A tryptophan, the bulkiest of the amino acids, sits on a helix of our target, near loops rich in aromatic rings and isoleucines. The target is a flavodoxin-like domain-containing protein from Thermococci, and an 88-residue minibinder meets this site with two helices.

Target sequence: MKVCIIYDSKHGTTEKVARAIKETIEKYANVDVVRVSEVKSLKACELVIIGTPIYYERPLKSVLEFLEKHSEELEKKKVAIFIVYFAIAFGSLVRWHIQNHYIKPLRERIHGEIVGTLVLRGGIGNIREGEIEKARRWAFRLLDF

Starting binder: GNAAQIAAKRARIRELLRQMEAVKQRKARSYNDYKRRANEARARGASPAEIQRLENEFKASAHSIQLDFDKLVVQVMDLQDEIKALQQ

Modelled complex:
Amino acid sequence: MKVCIIYDSKHGTTEKVARAIKETIEKYANVDVVRVSEVKSLKACELVIIGTPIYYERPLKSVLEFLEKHSEELEKKKVAIFIVYFAIAFGSLVRWHIQNHYIKPLRERIHGEIVGTLVLRGGIGNIREGEIEKARRWAFRLLDF
Amino acid sequence: GNAAQIAAKRARIRELLRQMEAVKQRKARSYNDYKRRANEARARGASPAEIQRLENEFKASAHSIQLDFDKLVVQVMDLQDEIKALQQ
């Protein structure tokens, strides 16, 4: 199986997650990690994993533009999404906020099958190892499909 | 030199982290205000529409505060990258 991890990252945290996912699953799949700006073709990709940080309450514009540009091709593929967010969170409103401000813009631009969605909490210039482990476990589960 | 530039950037980061803490407190106060007002309205038998209006006010306030917080986060991360470049 060919897995293409396609991401953008402003300060390296999302890139770290993308590389951890590759490291975890590359024993079982052929895995490329590529920035949105460097993607030449999706033709060989069977599973596409889209990664973005959340700044200013939205995914990176570069990732949204990539999804728009490649929407027809992505419709024919299995797509999974992960985000890294930094928001100050309180109470029961967190889930609604993540879905409606962070995930919805991505979901609206992906018209095919979304096989997984992962939400990770970032720190300032880092990400906790527990969040990285969440990403590794999630990545294993994606391969069973 | 590079040592003086790094020290200045680290001082700026410390100041930004203090400002980030102040913004966290603003959001906490906005949330506590919303929770208090919602609890009082429920005790009076307020309609679901009235409760929804209070929630929407909080969501708007929280969104605005979060944008301010994100500006500070980006500035800290930019400074961290600049320090790394000077240490190369």
């Amino acid at each position: 199986m060919k897995v293409c991890i396609i991401y953008d990252s402003k300060h390296g945290t999302t890139e770290k997650v993308a590389r951890a996912i590759k490291e975890t699953i590359e024993k079982y799949a052929n895995v490329d990690v590529v920035r949105v700006s460097e993607v030449k073709s999706l033709k060989a990709c069977e599973l596409v994993i889209i990664g973005t940080p959340i700044y200013y309450e939205r995914p990176l514009k570069s990732v949204l533009e990539f999804l728009e540009k490649h929407s027809e091709e992505l419709e024919k593929k299995k797509v999974a999404i992960f985000i890294v967010y930094f928001a100050i969170a309180f109470g029961s409103l967190v889930r609604w906020h993540i879905q409606n401000h962070y995930i919805k813009p991505l979901r609206e631009r992906i018209h095919g099958e979304i096989v997984g969605t992962l939400v990770l909490r970032g720190g300032i210039g880092n990400i906790r190892e527990g969040e990285i482990e969440k990403a590794r476990r999630w990545a294993f589960r994606l391969l069973d499909f | 030199g590079n040592a003086a530039q790094i020290a200045a950037k680290r001082a700026r980061i410390r100041e930004l982290l203090r400002q980030m803490e102040a913004v966290k407190q603003r959001k906490a106060r906005s949330y506590n205000d919303y929770k208090r007002r919602a609890n009082e309205a429920r005790a009076r038998g307020a309609s679901p529409a009235e409760i929804q209006r209070l929630e929407n006010e909080f969501k708007a306030s929280a969104h605005s505060i979060q944008l301010d917080f994100d500006k500070l986060v980006v500035q800290v991360m930019d400074l961290q990258d600049e320090i790394k470049a000077l240490q190369q």

Every structure and every effect on binding here is a computational prediction, not a measurement. Each mutant makes one swap in the parent, meaning the best design so far.

## V to W at position 74

Problem: Binder V74, on helix 2, rests against target Y55 and Y56. Is the tryptophan mutant predicted to bind more strongly?

Solution: No, it is predicted to bind far more weakly, and valine stays. No reliable bound structure emerges, but the double ring may be too big to fit against those tyrosines.

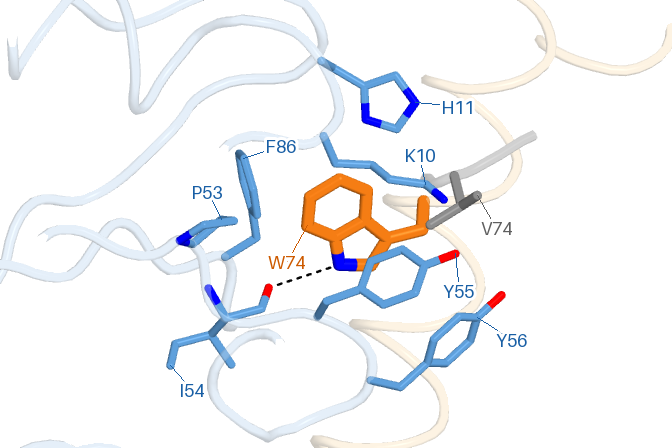
V to W at position 74, with the old side chain in gray, the new one in orange, and target residues including Y55 and Y56 in blue. These views use one predicted model apiece and draw its polar contacts as dashes; only those that persist from model to model count as bonds in the text.

## M to S at position 77

Problem: Binder M77, on helix 2, reaches target H11, Y55, F86, I124 and G125. Real talk: is serine bad news for binding?

Solution: Yes, predicted binding suffers, and the binder's placement becomes uncertain. Serine is probably too short and polar to fill the space that flexible, greasy methionine occupies.

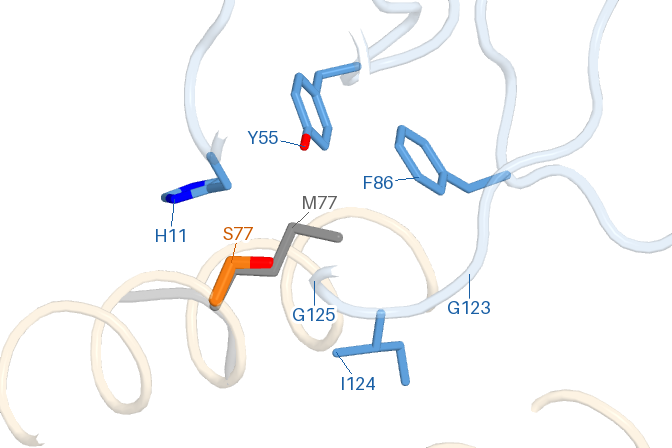
M to S at position 77, with target H11, Y55, F86 and I124.

## A to I at position 28

Problem: Binder A28, on helix 1, touches target F90. Should isoleucine be avoided here?

Solution: Not necessarily; it is computed to be neutral, so the parent stands. Isoleucine finds no lasting contact, and binder E55 loses target L93. The added bulk seems to buy nothing.

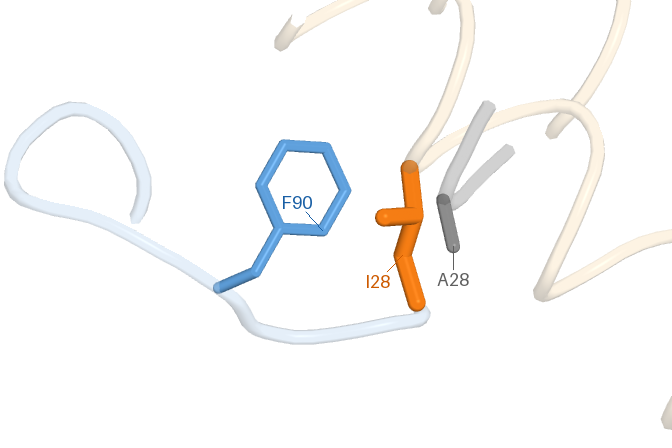
A to I at position 28, with target F90.

## K to L at position 71

Problem: Binder K71, on helix 2, only grazes target Y56. Is leucine expected to strengthen binding?

Solution: No, modelled binding is far weaker, with no dependable picture of the complex. Lysine's faint contact does not explain so large a loss.

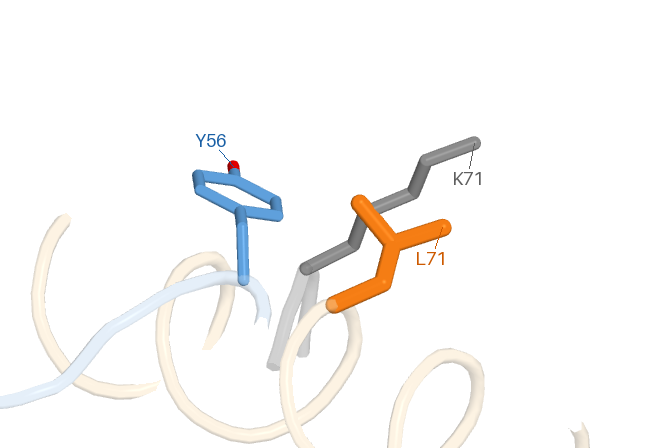
K to L at position 71, with target Y56.

## D to V at position 70

Problem: Binder D70, on helix 2, leans on target Y56 and hydrogen-bonds to its backbone, while sitting near the like charge of target E57. Is valine bad news?

Solution: Yes, predicted binding suffers badly, and the binder has no clear placement. Valine removes the charge repulsion, but its side chain cannot hydrogen-bond, which may matter more.

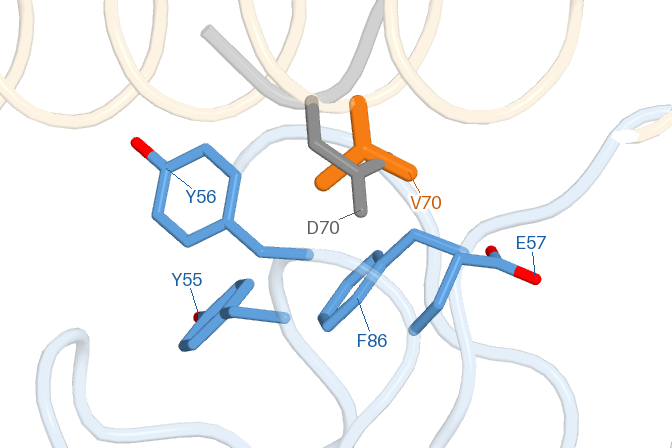
D to V at position 70, with target Y55, Y56 and E57.

## D to L at position 70

Problem: The parent still has D70 bonded to the backbone of target Y56. Should leucine be avoided here?

Solution: Yes, computed binding drops steeply, again without a trustworthy complex. Leucine suits helices better than valine does, so the likelier shared fault is a greasy group facing polar backbone.

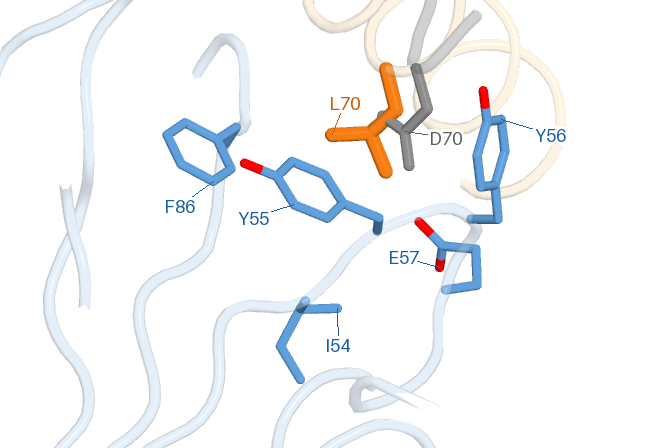
D to L at position 70, with target Y55, Y56, E57 and F86.

## A to R at position 85

Problem: Binder A85, near the end of helix 2, has no regular partner on the target. Is the arginine mutant predicted to bind more strongly?

Solution: No, the prediction is comparable, and alanine stays. Arginine finds no partner either, presumably because it is too far away, though binder E55 loses touch with target L93.

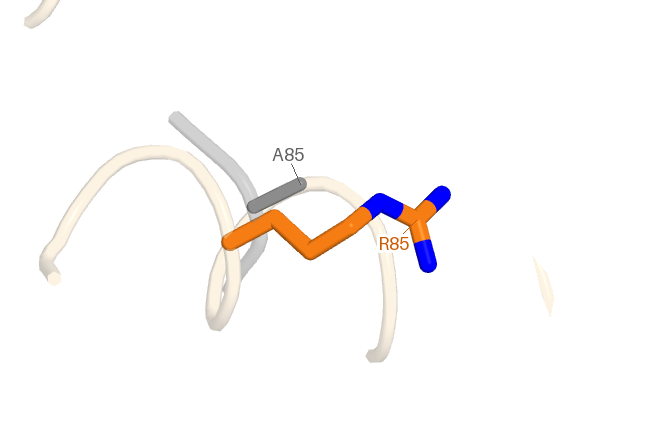
A to R at position 85, with no target residue near enough to draw.

## Y to I at position 34

Problem: Binder Y34, on helix 1, just brushes target L93. Does isoleucine spell trouble for binding?

Solution: Yes, predicted binding suffers. Isoleucine makes no lasting contact, binder A28 and Y31 lose target F90, and binder K27 moves its backbone hydrogen bond from target I88 to A89. Binder H63 and Q66 gain target H101 and F90, respectively. The tyrosine may help hold helix 1 in register with the target loop.

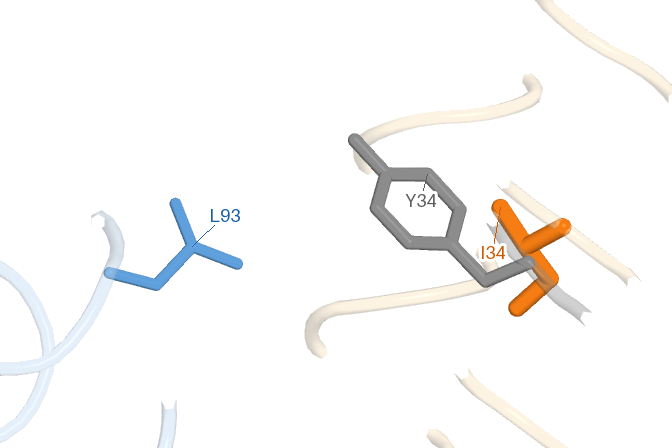
Y to I at position 34, with target L93.

## D to I at position 78

Problem: Binder D78, on helix 2, hydrogen-bonds to target H11. Should we steer clear of isoleucine?

Solution: Yes, modelled binding drops, and the bound arrangement is uncertain. The likely cost is that hydrogen bond, which a hydrocarbon side chain cannot replace.

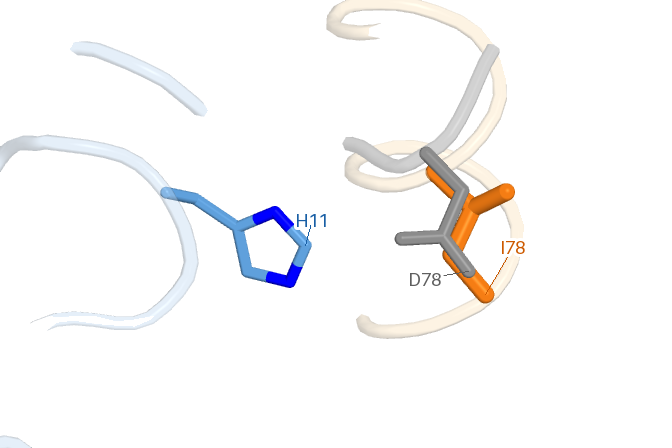
D to I at position 78, with target H11.

## K to W at position 59

Problem: Binder K59, on helix 2, lies against the site's tryptophan, target W96. Is a tryptophan of the binder's own predicted to tighten binding?

Solution: No, predicted binding is comparable, so lysine stays. The new ring touches target L93, W96 and H97, but binder M77 loses target I124. A gain in one patch may be cancelled in another.

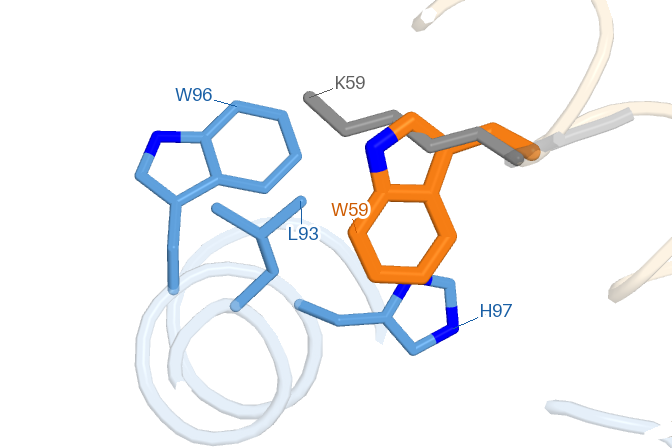
K to W at position 59, with target L93, W96 and H97.

## F to N at position 69

Problem: Binder F69, on helix 2, presses against target I88. Honestly, is asparagine bad news?

Solution: Yes, computed binding suffers, and no convincing complex forms. A small polar amide is probably a poor substitute for a ring that covers a hydrophobic isoleucine.

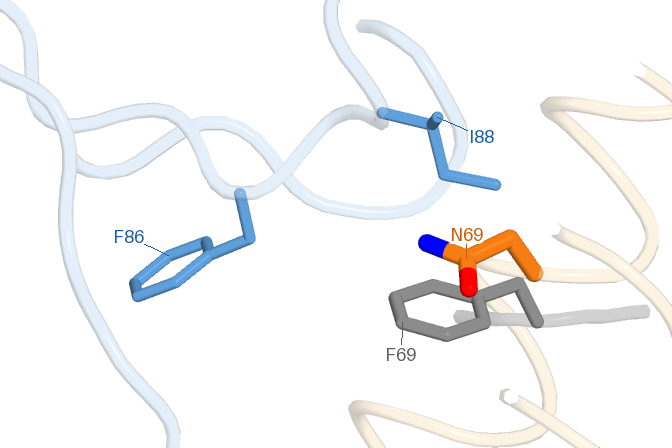
F to N at position 69, with target F86 and I88.

## E to M at position 55

Problem: Binder E55, on helix 2, rests on target L93. Should methionine be avoided?

Solution: Not necessarily; the prediction is neutral, and glutamate stays. Methionine has no consistent contact, while binder Y31 picks up target L93 and binder D70 bonds to the backbone of target E57. Those shifts may offset the lost packing.

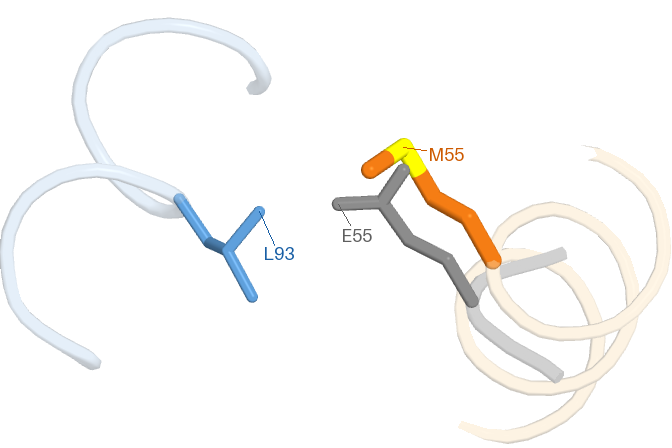
E to M at position 55, with target L93.

## E to Y at position 55

Problem: The same binder glutamate, beside target L93, now becomes aromatic. Is this mutant predicted to bind more strongly?

Solution: No, it is expected to bind more weakly. The ring only skims target L93 and W96. Binder D70 gains the backbone bond to target E57, but binder A28 loses target F90. Perhaps a rigid ring is harder to accommodate here than flexible glutamate or methionine.

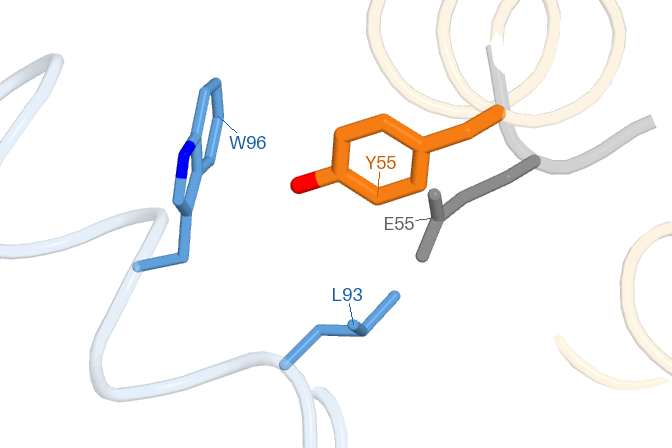
E to Y at position 55, with target L93 and W96.

## K to I at position 59

Problem: Binder K59 meets target W96 with a long, charged side chain. Is the shorter, branched isoleucine bad news?

Solution: No, the predicted news is neutral, and the starting design remains the parent. Isoleucine also touches W96, suggesting that in this parent several side chains can supply that contact.

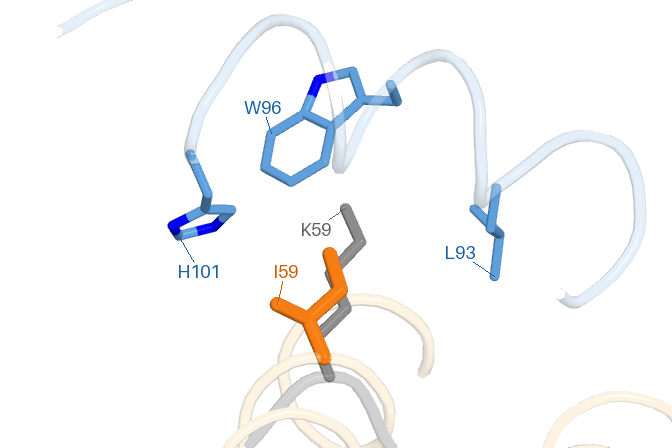
K to I at position 59, with target L93, W96 and H101.

## K to L at position 27

Problem: Binder K27, on helix 1, lies against target I88 and F90 and hydrogen-bonds to the I88 backbone. Should leucine be avoided?

Solution: No, it greatly boosts predicted binding, and this mutant becomes the parent. Leucine gives up the hydrogen bond but keeps the packing. Target F90 loses binder A28 and gains binder F58 and A62, while binder H63 reaches target H101. Removing a charge beside these greasy loop residues probably lets both helices close around F90.

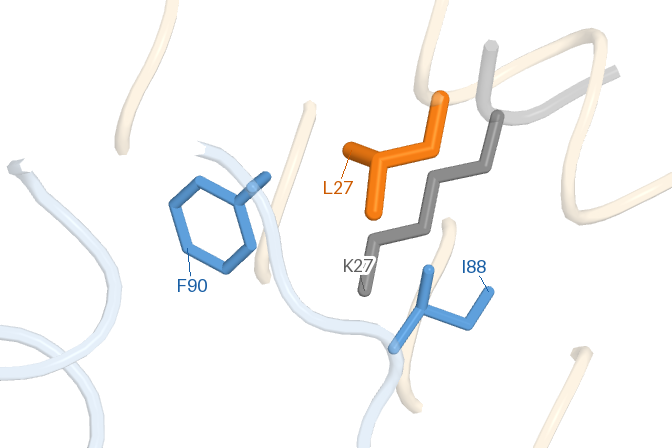
K to L at position 27, with target I88 and F90.

## D to S at position 70

Problem: In the new parent, binder D70 touches target Y55 and Y56 and bonds to the backbones of target Y56 and E57, still close to E57's negative charge. Is serine predicted to strengthen binding?

Solution: Yes, modelled binding is stronger, and S70 joins L27 in the parent. Serine keeps only the Y56 backbone bond, and binder H63 loses a hydrogen bond to target E57. The small hydroxyl seems to remove the repulsion while preserving a polar link that valine and leucine cannot make.

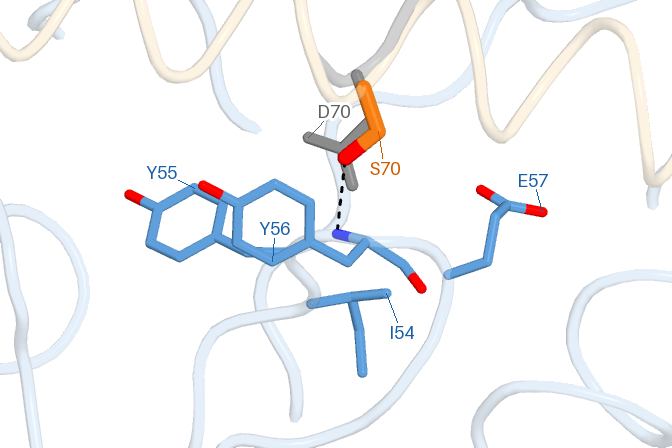
D to S at position 70, with target Y55, Y56 and E57.

## K to I at position 59, with L27 and S70

Problem: Binder K59 still rests on target W96 in the updated parent. Real talk: is isoleucine bad news in this setting?

Solution: Yes, predicted binding suffers, so lysine stays. Isoleucine still touches W96, and the contacts do not explain the drop. A swap that is neutral in one parent need not be neutral in another.

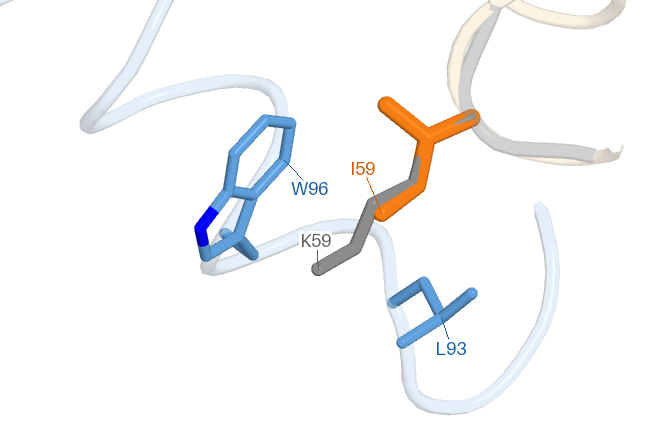
K to I at position 59, with target L93 and W96.

## S to L at position 70

Problem: Binder S70 hydrogen-bonds to the backbone of target Y56. Should a swap to leucine be avoided?

Solution: Yes, computed binding drops sharply, and serine stays. The binder cannot be placed with confidence. As in the starting design, this position appears to need a compact side chain that can hydrogen-bond.

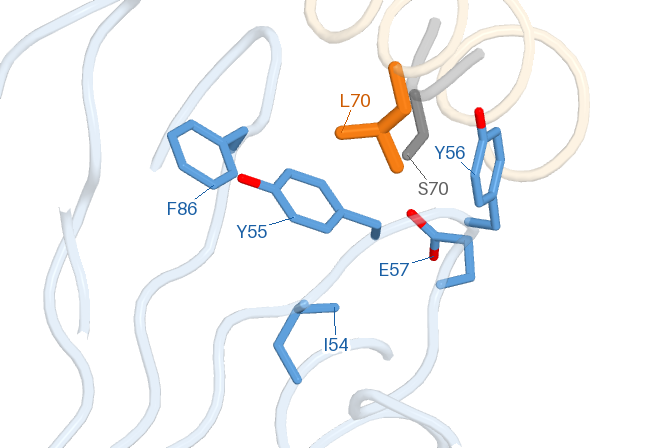
S to L at position 70, with target Y55, Y56, E57 and F86.

## What this target wants

The best design carries two swaps, K to L at position 27 and D to S at position 70. It is predicted to bind far better than the start, with a confidently modelled interface.

Final binder: GNAAQIAAKRARIRELLRQMEAVKQRLARSYNDYKRRANEARARGASPAEIQRLENEFKASAHSIQLDFSKLVVQVMDLQDEIKALQQ

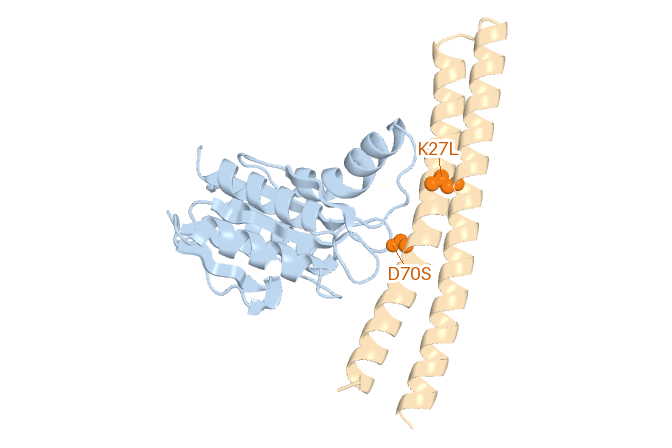
The final complex, with the target in pale blue, the binder in pale orange, and the changed side chains L27 and S70 as orange spheres.

The predictions favor hydrophobic cover for the target's loops. Binder L27, Y31, F58 and F69 surround target I88 and F90, with leucine preferred over lysine at 27 and phenylalanine over asparagine at 69. Further along helix 2, a compact valine at 74 suits target Y55 and Y56, and a long methionine at 77 spans target H11, Y55, F86 and I124.

They also favor well-placed polar groups: a small, neutral hydrogen-bonding residue at binder position 70 for the target Y56 backbone, and aspartate at 78 for target H11. Binder Q66 bonds to the target I88 backbone, though no mutant tests its importance.

The predictions argue against greasy side chains at binder positions 70 and 78, tryptophan at 74, serine at 77 and tyrosine at 55. Binder Y34 and K71 are best kept despite their faint starting contacts, and neither hydrophobic swap at 59 improves on the lysine lying against target W96.